The target was L-dopachrome isomerase from Desulfovibrionaceae.

Target sequence: MPCIKIETNVSLDPAKAKALALKLAQDLAAPIGKPVDRILAVIEPGMALSYRGTSDPAAFVELKSIGLTADDCPALAVFIGEFLERELGVPASMGLIEFKPLDPGFTGVNKGTVAKPAN

Starting nanobody (both chains numbered sequentially, not by an antibody scheme): EVQLVESGGGVVQPGGSLRLSCVASRIDFSGTDMAWYRQTPGNQRDWLATIDPDSRTFYADSVKGRFTVSRDNAKNTVYLQMNSLRPEDTALYYCRDMNYGYWGQGTLVTVSS

Predicted structure:
Amino acid sequence: MPCIKIETNVSLDPAKAKALALKLAQDLAAPIGKPVDRILAVIEPGMALSYRGTSDPAAFVELKSIGLTADDCPALAVFIGEFLERELGVPASMGLIEFKPLDPGFTGVNKGTVAKPAN
Amino acid sequence: EVQLVESGGGVVQPGGSLRLSCVASRIDFSGTDMAWYRQTPGNQRDWLATIDPDSRTFYADSVKGRFTVSRDNAKNTVYLQMNSLRPEDTALYYCRDMNYGYWGQGTLVTVSS
Repeated sequence: MPCIKIETNVSLDPAKAKALALKLAQDLAAPIGKPVDRILAVIEPGMALSYRGTSDPAAFVELKSIGLTADDCPALAVFIGEFLERELGVPASMGLIEFKPLDPGFTGVNKGTVAKPAN
Repeated sequence: EVQLVESGGGVVQPGGSLRLSCVASRIDFSGTDMAWYRQTPGNQRDWLATIDPDSRTFYADSVKGRFTVSRDNAKNTVYLQMNSLRPEDTALYYCRDMNYGYWGQGTLVTVSS
């Protein structure tokens, strides 16, 4: 169950933000080795944020996933950096990424947890 | 401790077939997404296929139609059937527990004429 959220000061209208959330989930599937129907993607444009002492285009990205390890993260950082540059015009150096493993017992979906699914 | 043990690798000619196996122990295998990856020297591990507890399958575009992932929950085993092999399929092949991120040690596949 990957969950990715991009918070950015770049402005997008709601239709473009929605399309970008769908594209993010589609593009993440192969890098993370999980099907698109298991991916939650969130785009939060127009945020008040600063990074490196400026309000130039920047992003904070959270990628949380069941089974994520530190060894996965360098390649995912490349993917996320390229996505930020291509889709938002945010330099990869202006994107800060937090990676978090999720525990199956603490991840809820469909009225159960990944460790204890609902019947 | 969790163990994932791949087997079935070897040398095969282009156009040939191999079947890889991965036996898992000390995991909740029947409730776990299992995946196959491969790695060539100097590169990151590439995702190939995932199979969920309900035996739904998902494939990378590079292997769709040639590779088939399957599972036998009674034997705690996941399989990769590889057909129409090409020299670029030469790699170290790993299985992975996708709930906790455990890796096997890998099995080598060499496709060479």

All structures were predicted, and each effect came from comparing computed interfaces rather than from measurement.

## Candidate 1: Asp52→Val

The CDR2 substitution Asp52→Val performed on a par in silico with the starting design, which remained the reference. Asp52 had formed a salt bridge with target Arg38, whereas valine only grazed target Pro35 and Arg38. The bridge seemed dispensable, perhaps because binder Asp33 also paired with that arginine.

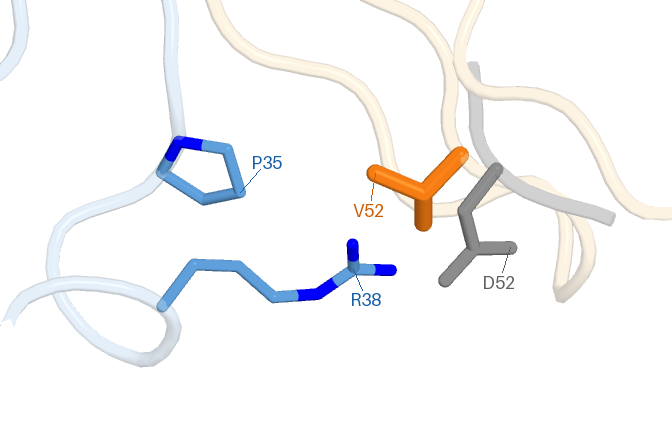
Asp52→Val near target Pro35 and Arg38, with the old side chain gray, the new one orange and target residues blue. Here and below, any dashes link polar atoms that lie close in one sampled model; a bond that most other predictions lack is treated as absent in the text.

## Candidate 2: Gly101→Asp

With Gly101→Asp in CDR3, the nanobody underperformed severely in silico. Glycine had lightly touched target Gly67 and Thr69, and the variant could not be placed reliably on the target. A carboxylate here may have been repelled by nearby target Asp72 or by backbone carbonyls.

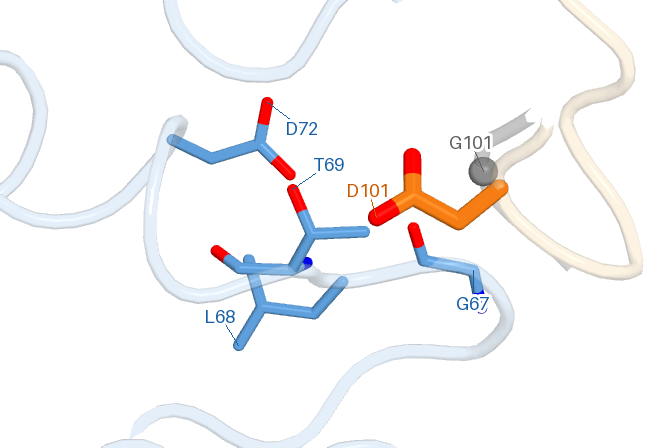
Gly101→Asp overlaid on the reference pose, with target Gly67, Leu68, Thr69 and Asp72.

## Candidate 3: Thr50→Asn and Gly101→Glu

Combining Thr50→Asn in CDR2 with Gly101→Glu also underperformed by a wide margin. Thr50 had hydrogen-bonded to the backbone of target Gly33, and the model found no dependable arrangement for the variant. A second acid at 101 was consistent with charge repulsion, but the threonine's removal could also have been responsible.

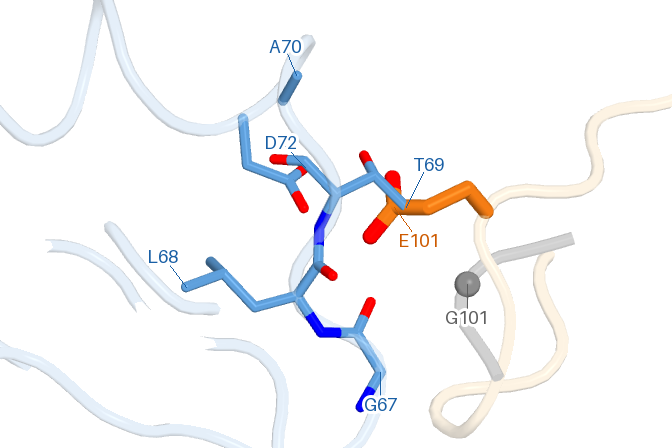
Gly101→Glu overlaid on the reference pose, beside target residues Gly67 to Ala70 and Asp72.

## Candidate 4: Tyr100→Pro and Gly101→Asp

The adjacent CDR3 substitutions Tyr100→Pro and Gly101→Asp greatly underperformed the reference. Tyr100 had rested against target Pro104, and the variant's placement was uncertain. Proline removes the aromatic ring and restricts the backbone, but Asp101 alone had already caused a large decline, so the proline's share was unknown.

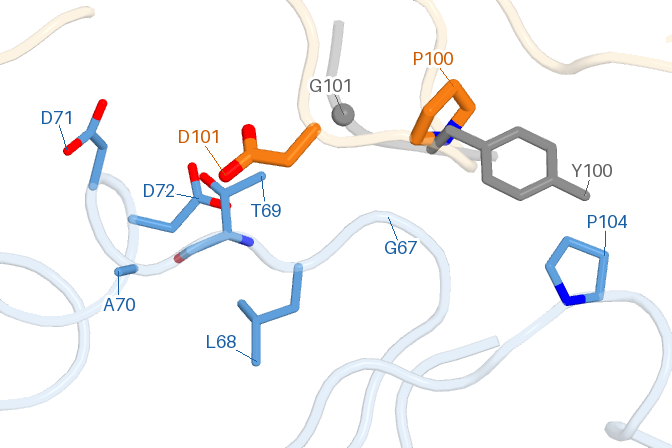
Tyr100→Pro and Gly101→Asp overlaid on the reference pose, with target Gly67, Thr69, Asp72 and Pro104.

## Candidate 5: Arg96→His

Arg96→His, at the base of CDR3, underperformed heavily in silico. Arginine had both hydrogen-bonded to the backbone of target Gly67 and formed a salt bridge with target Asp72. No credible complex emerged with histidine, which is shorter and mostly neutral and probably could not serve both partners.

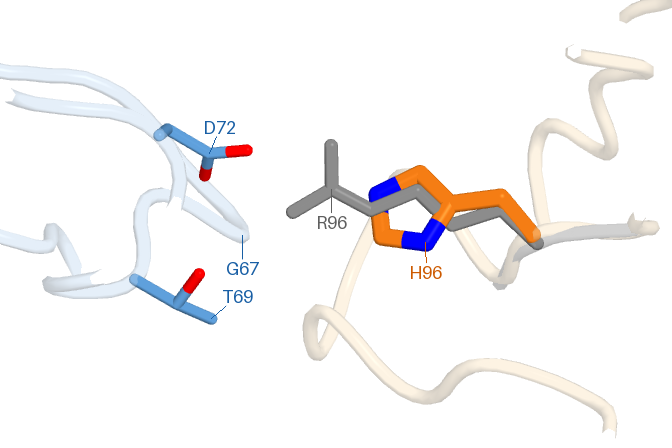
Arg96→His overlaid on the reference pose, with target Gly67, Thr69 and Asp72.

## Candidate 6: Phe58→Met and Tyr100→Leu

A candidate carrying Phe58→Met in CDR2 and Tyr100→Leu underperformed sharply. The two rings had lain against target Pro35 and Pro104, respectively, and the variant had no well-defined position on the target. Aromatic faces stack well on proline, so aliphatic replacements may have fitted less closely, although the two effects could not be separated.

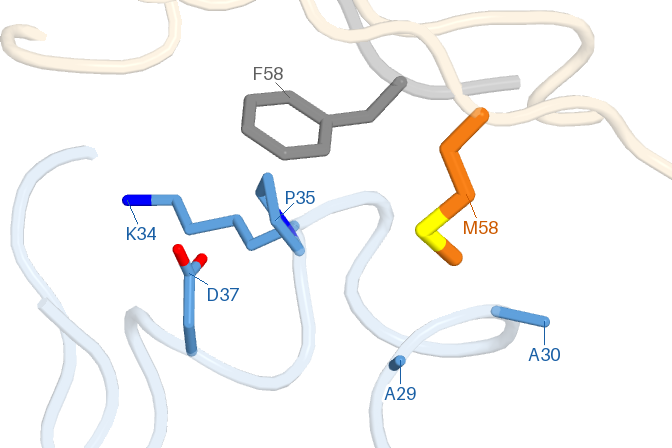
Phe58→Met near target Ala29, Ala30, Lys34, Pro35 and Asp37.

## Candidate 7: Gly31→Leu

Gly31→Leu in CDR1 outperformed the reference in silico. Glycine had made no consistent contact, whereas leucine reached Pro117 near the target's C-terminus. The added side chain probably extended the interface by covering a nonpolar ring. Leu31 was carried forward in the new reference.

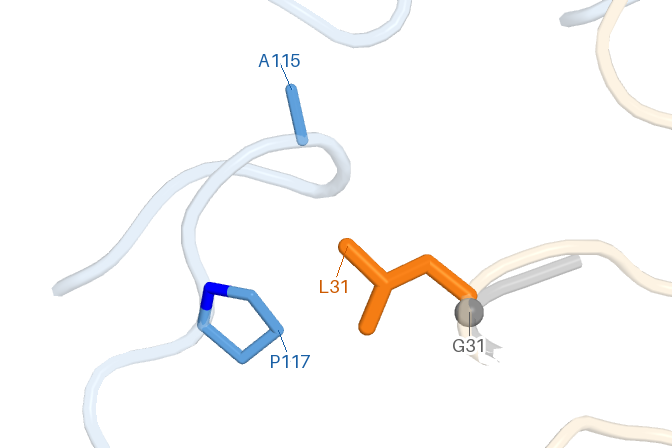
Gly31→Leu beside target Ala115 and Pro117.

## Candidate 8: Arg56→Glu

Reversing a CDR2 charge with Arg56→Glu made no appreciable difference in silico, and the substitution was not kept. Arginine had formed a salt bridge with target Asp37 while lying close to the positive target Arg38. Glutamate engaged neither consistently, so an attraction and a repulsion may have been removed together.

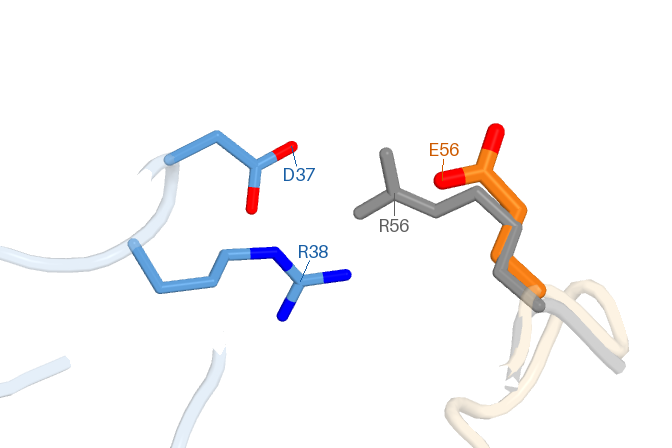
Arg56→Glu near target Asp37 and Arg38.

## Candidate 9: Thr50→Asn and Met98→Val

Thr50→Asn together with Met98→Val in CDR3 underperformed badly. Thr50 had bonded to the backbone of target Gly33, while Met98 had lain against target Gly33 and Lys34. The variant yielded no trustworthy complex. Shorter, branched valine may have failed to reach this loop, and asparagine may have misplaced the hydrogen bond, but neither was tested alone.

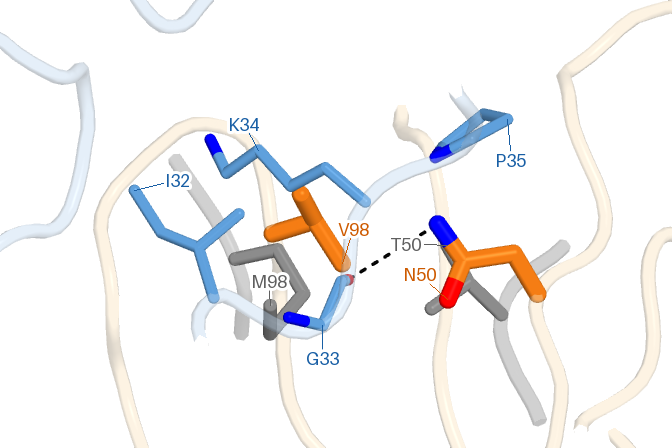
Thr50→Asn and Met98→Val beside the target loop from Ile32 to Pro35.

## Candidate 10: Arg96→Tyr

In silico, Arg96→Tyr underperformed the reference by far. The arginine's links to target Gly67 and Asp72 gave way to an unresolved placement of the nanobody. Tyrosine can donate a hydrogen bond but carries no positive charge. Together with histidine, it suggested that this site needed a long, cationic donor.

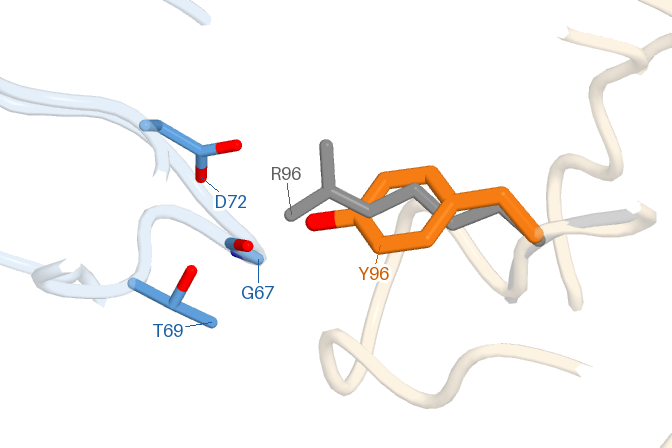
Arg96→Tyr overlaid on the reference pose, with target Gly67, Thr69 and Asp72.

## Candidate 11: Asn99→Ile

The CDR3 substitution Asn99→Ile underperformed markedly. Asparagine had contacted target Ile66 and shared a backbone-to-backbone hydrogen bond with target Gly67. Isoleucine preserved both interactions and added contact with target Pro104, so the contacts did not explain the decline. Asparagine may have better supported the shape of the CDR3 loop.

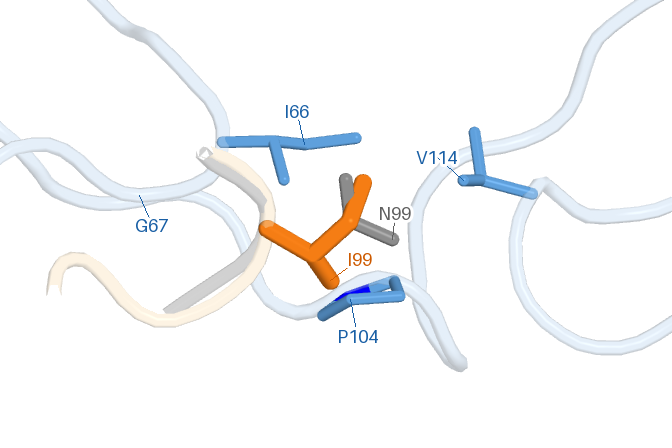
Asn99→Ile among target Ile66, Gly67, Pro104 and Val114.

## Candidate 12: Gly101→Ser

Gly101→Ser outperformed the reference in silico. Where glycine had only brushed target Gly67 and Thr69, serine hydrogen-bonded to the Gly67 backbone, although binder Met98 lost its packing against target Gly33. A small, neutral hydrogen-bonding residue apparently suited a space where the larger, charged aspartate had not. Ser101 joined Leu31 in the reference.

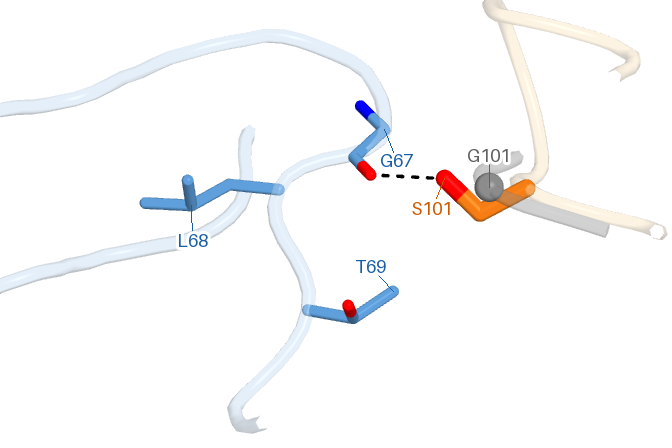
Gly101→Ser beside target Gly67, Leu68 and Thr69.

## Candidate 13: Pro53→Arg

With Pro53→Arg in CDR2, performance in silico was essentially unchanged, and proline was retained. Proline had had no regular partner on the target, and arginine merely brought a positive charge near target Arg38. Any repulsion was apparently mild, perhaps because a flexible side chain at the edge could remain solvated.

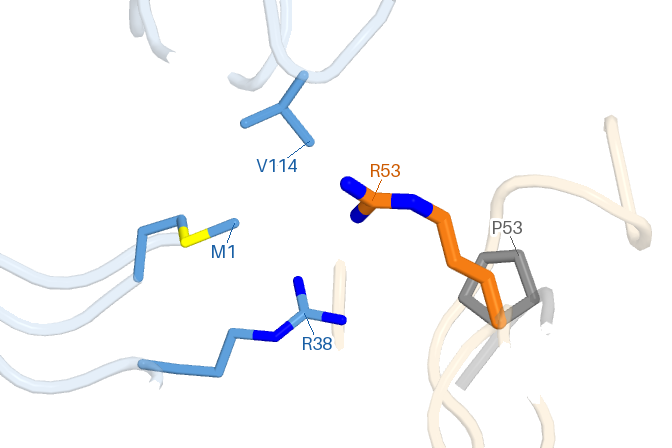
Pro53→Arg near target Met1, Arg38 and Val114.

## Candidate 14: Arg56→Lys and Phe58→Leu

The pair Arg56→Lys and Phe58→Leu roughly matched the reference and was not adopted. Lysine kept the salt bridge with target Asp37 without the close approach to target Arg38. Leucine exchanged the phenylalanine's contact with target Pro35 for packing against target Ala29 and Lys34. An aromatic ring thus seemed unnecessary at 58.

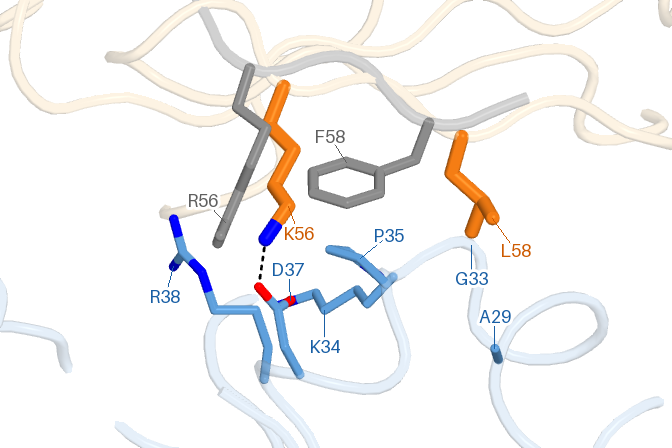
Arg56→Lys and Phe58→Leu with target Ala29, Lys34, Pro35, Asp37 and Arg38.

## Candidate 15: Asp52→Val and Phe58→Leu

Introduced together, Asp52→Val and Phe58→Leu outperformed the reference in silico. Leucine again settled on target Ala29 and Lys34, away from target Pro35. Valine gave up the aspartate's salt bridge and this time packed against target Pro35 and Arg38.

Neither substitution had brought a gain in its earlier setting. They may have been complementary, with valine covering the proline that phenylalanine had vacated, although the earlier backgrounds differed and cooperation remained an inference. Both entered the reference alongside Leu31 and Ser101.

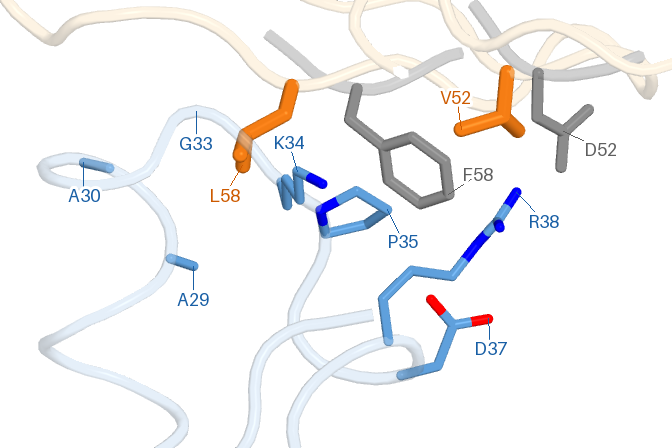
Asp52→Val and Phe58→Leu with target Ala29, Lys34, Pro35 and Arg38.

## Candidate 16: Leu31→Tyr and Asn99→Phe

Leu31→Tyr combined with Asn99→Phe underperformed in silico. Tyrosine maintained the leucine's contact with target Pro117. Asn99 by now only skimmed target Ile66, Gly67, Pro104 and Val114, whereas phenylalanine packed against Ile66, Pro104 and Val114 and made a backbone hydrogen bond with Gly67. As with isoleucine, more hydrophobic contact at 99 accompanied a decline that the contacts could not account for, though Tyr31 may have contributed.

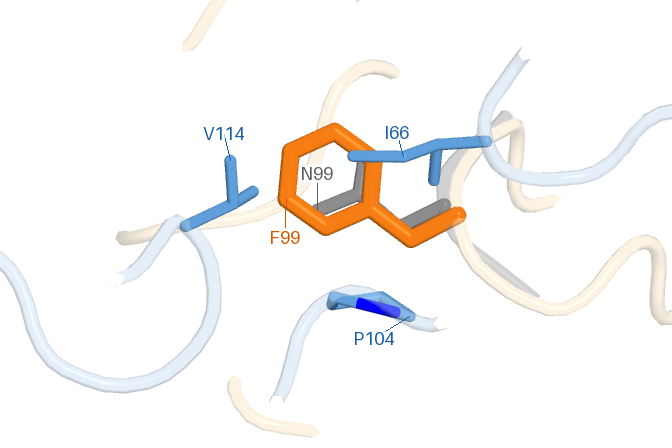
Asn99→Phe among target Ile66, Pro104 and Val114.

## Candidate 17: Leu31→Asn and Tyr100→Lys

The candidate with Leu31→Asn and Tyr100→Lys underperformed drastically. Leucine had covered target Pro117 and tyrosine target Pro104, but neither replacement held a lasting contact. Polar and charged groups are poor partners for proline rings, and the loss of both patches probably caused the decline, in unknown proportions.

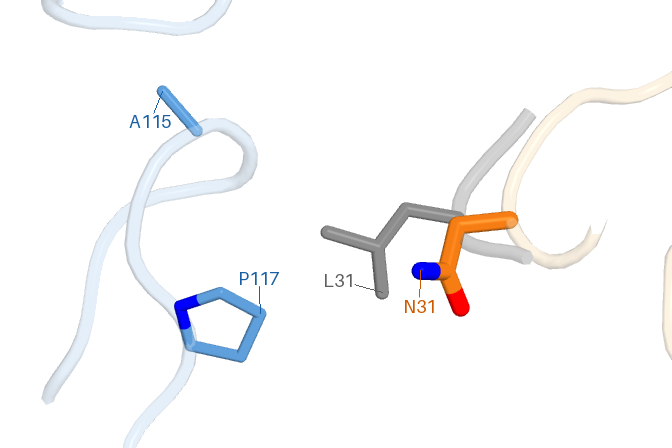
Leu31→Asn near target Ala115 and Pro117.

## Candidate 18: Leu58→Trp and Tyr100→Phe

Leu58→Trp with Tyr100→Phe underperformed the reference substantially. Tryptophan left target Ala29 and Lys34 for target Pro35, and binder Val52 lost its packing on that proline. Phe100 still lay against target Pro104, and binder Met98 gained a backbone hydrogen bond with target Lys34. The bulky indole may have displaced the valine, but loss of the tyrosine hydroxyl could also have mattered.

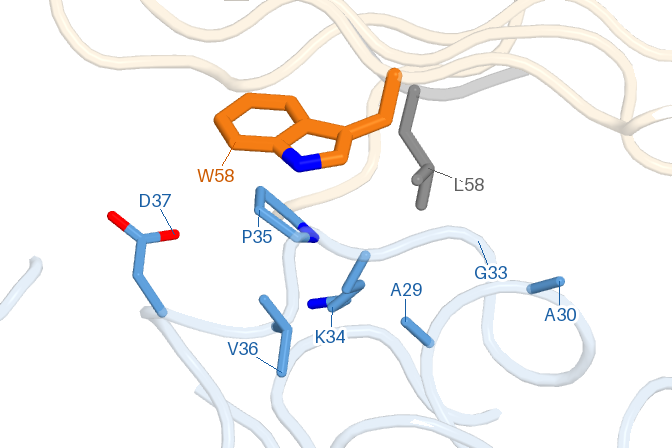
Leu58→Trp with target Ala29, Lys34, Pro35 and Asp37.

## The final design

Candidate 15 was the best overall. It carried Gly31→Leu, Asp52→Val, Phe58→Leu and Gly101→Ser, far outperformed the starting nanobody in silico, and had a confidently predicted interface.

Final sequence: EVQLVESGGGVVQPGGSLRLSCVASRIDFSLTDMAWYRQTPGNQRDWLATIVPDSRTLYADSVKGRFTVSRDNAKNTVYLQMNSLRPEDTALYYCRDMNYSYWGQGTLVTVSS

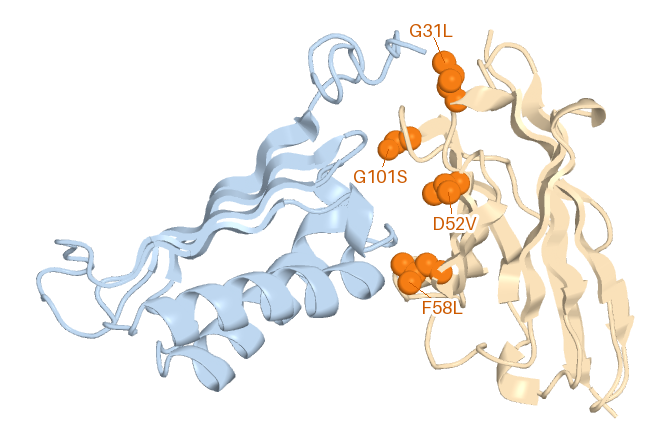
The final complex, with the target pale blue, the binder pale orange and the substituted side chains as orange spheres.

The predictions favored two kinds of interaction. The first was precise polar contact around target Gly67 and Asp72. Binder Arg96 engaged both, and neither histidine nor tyrosine could replace it, while a small, neutral serine at 101 added a bond to the Gly67 backbone.

The second was nonpolar coverage of the target's prolines: Leu31 on Pro117, Val52 on Pro35 and Tyr100 on Pro104. Leu58 complemented the valine by lying on target Ala29 and Lys34. Binder Trp47 against target Ala30 and Gly33, Thr50 bonded to target Gly33, and Asp33 paired with target Arg38 completed the interface, though none was varied alone. Position 56 tolerated either charge despite its salt bridge, and 53 accepted arginine.

The predictions disfavored acids at 101 and hydrophobic replacements for Asn99, even when these added contacts. Candidates that replaced Thr50, Met98 or Tyr100, or put asparagine at 31 or tryptophan at 58, also underperformed greatly, but those warnings were less certain because the substitutions came in pairs.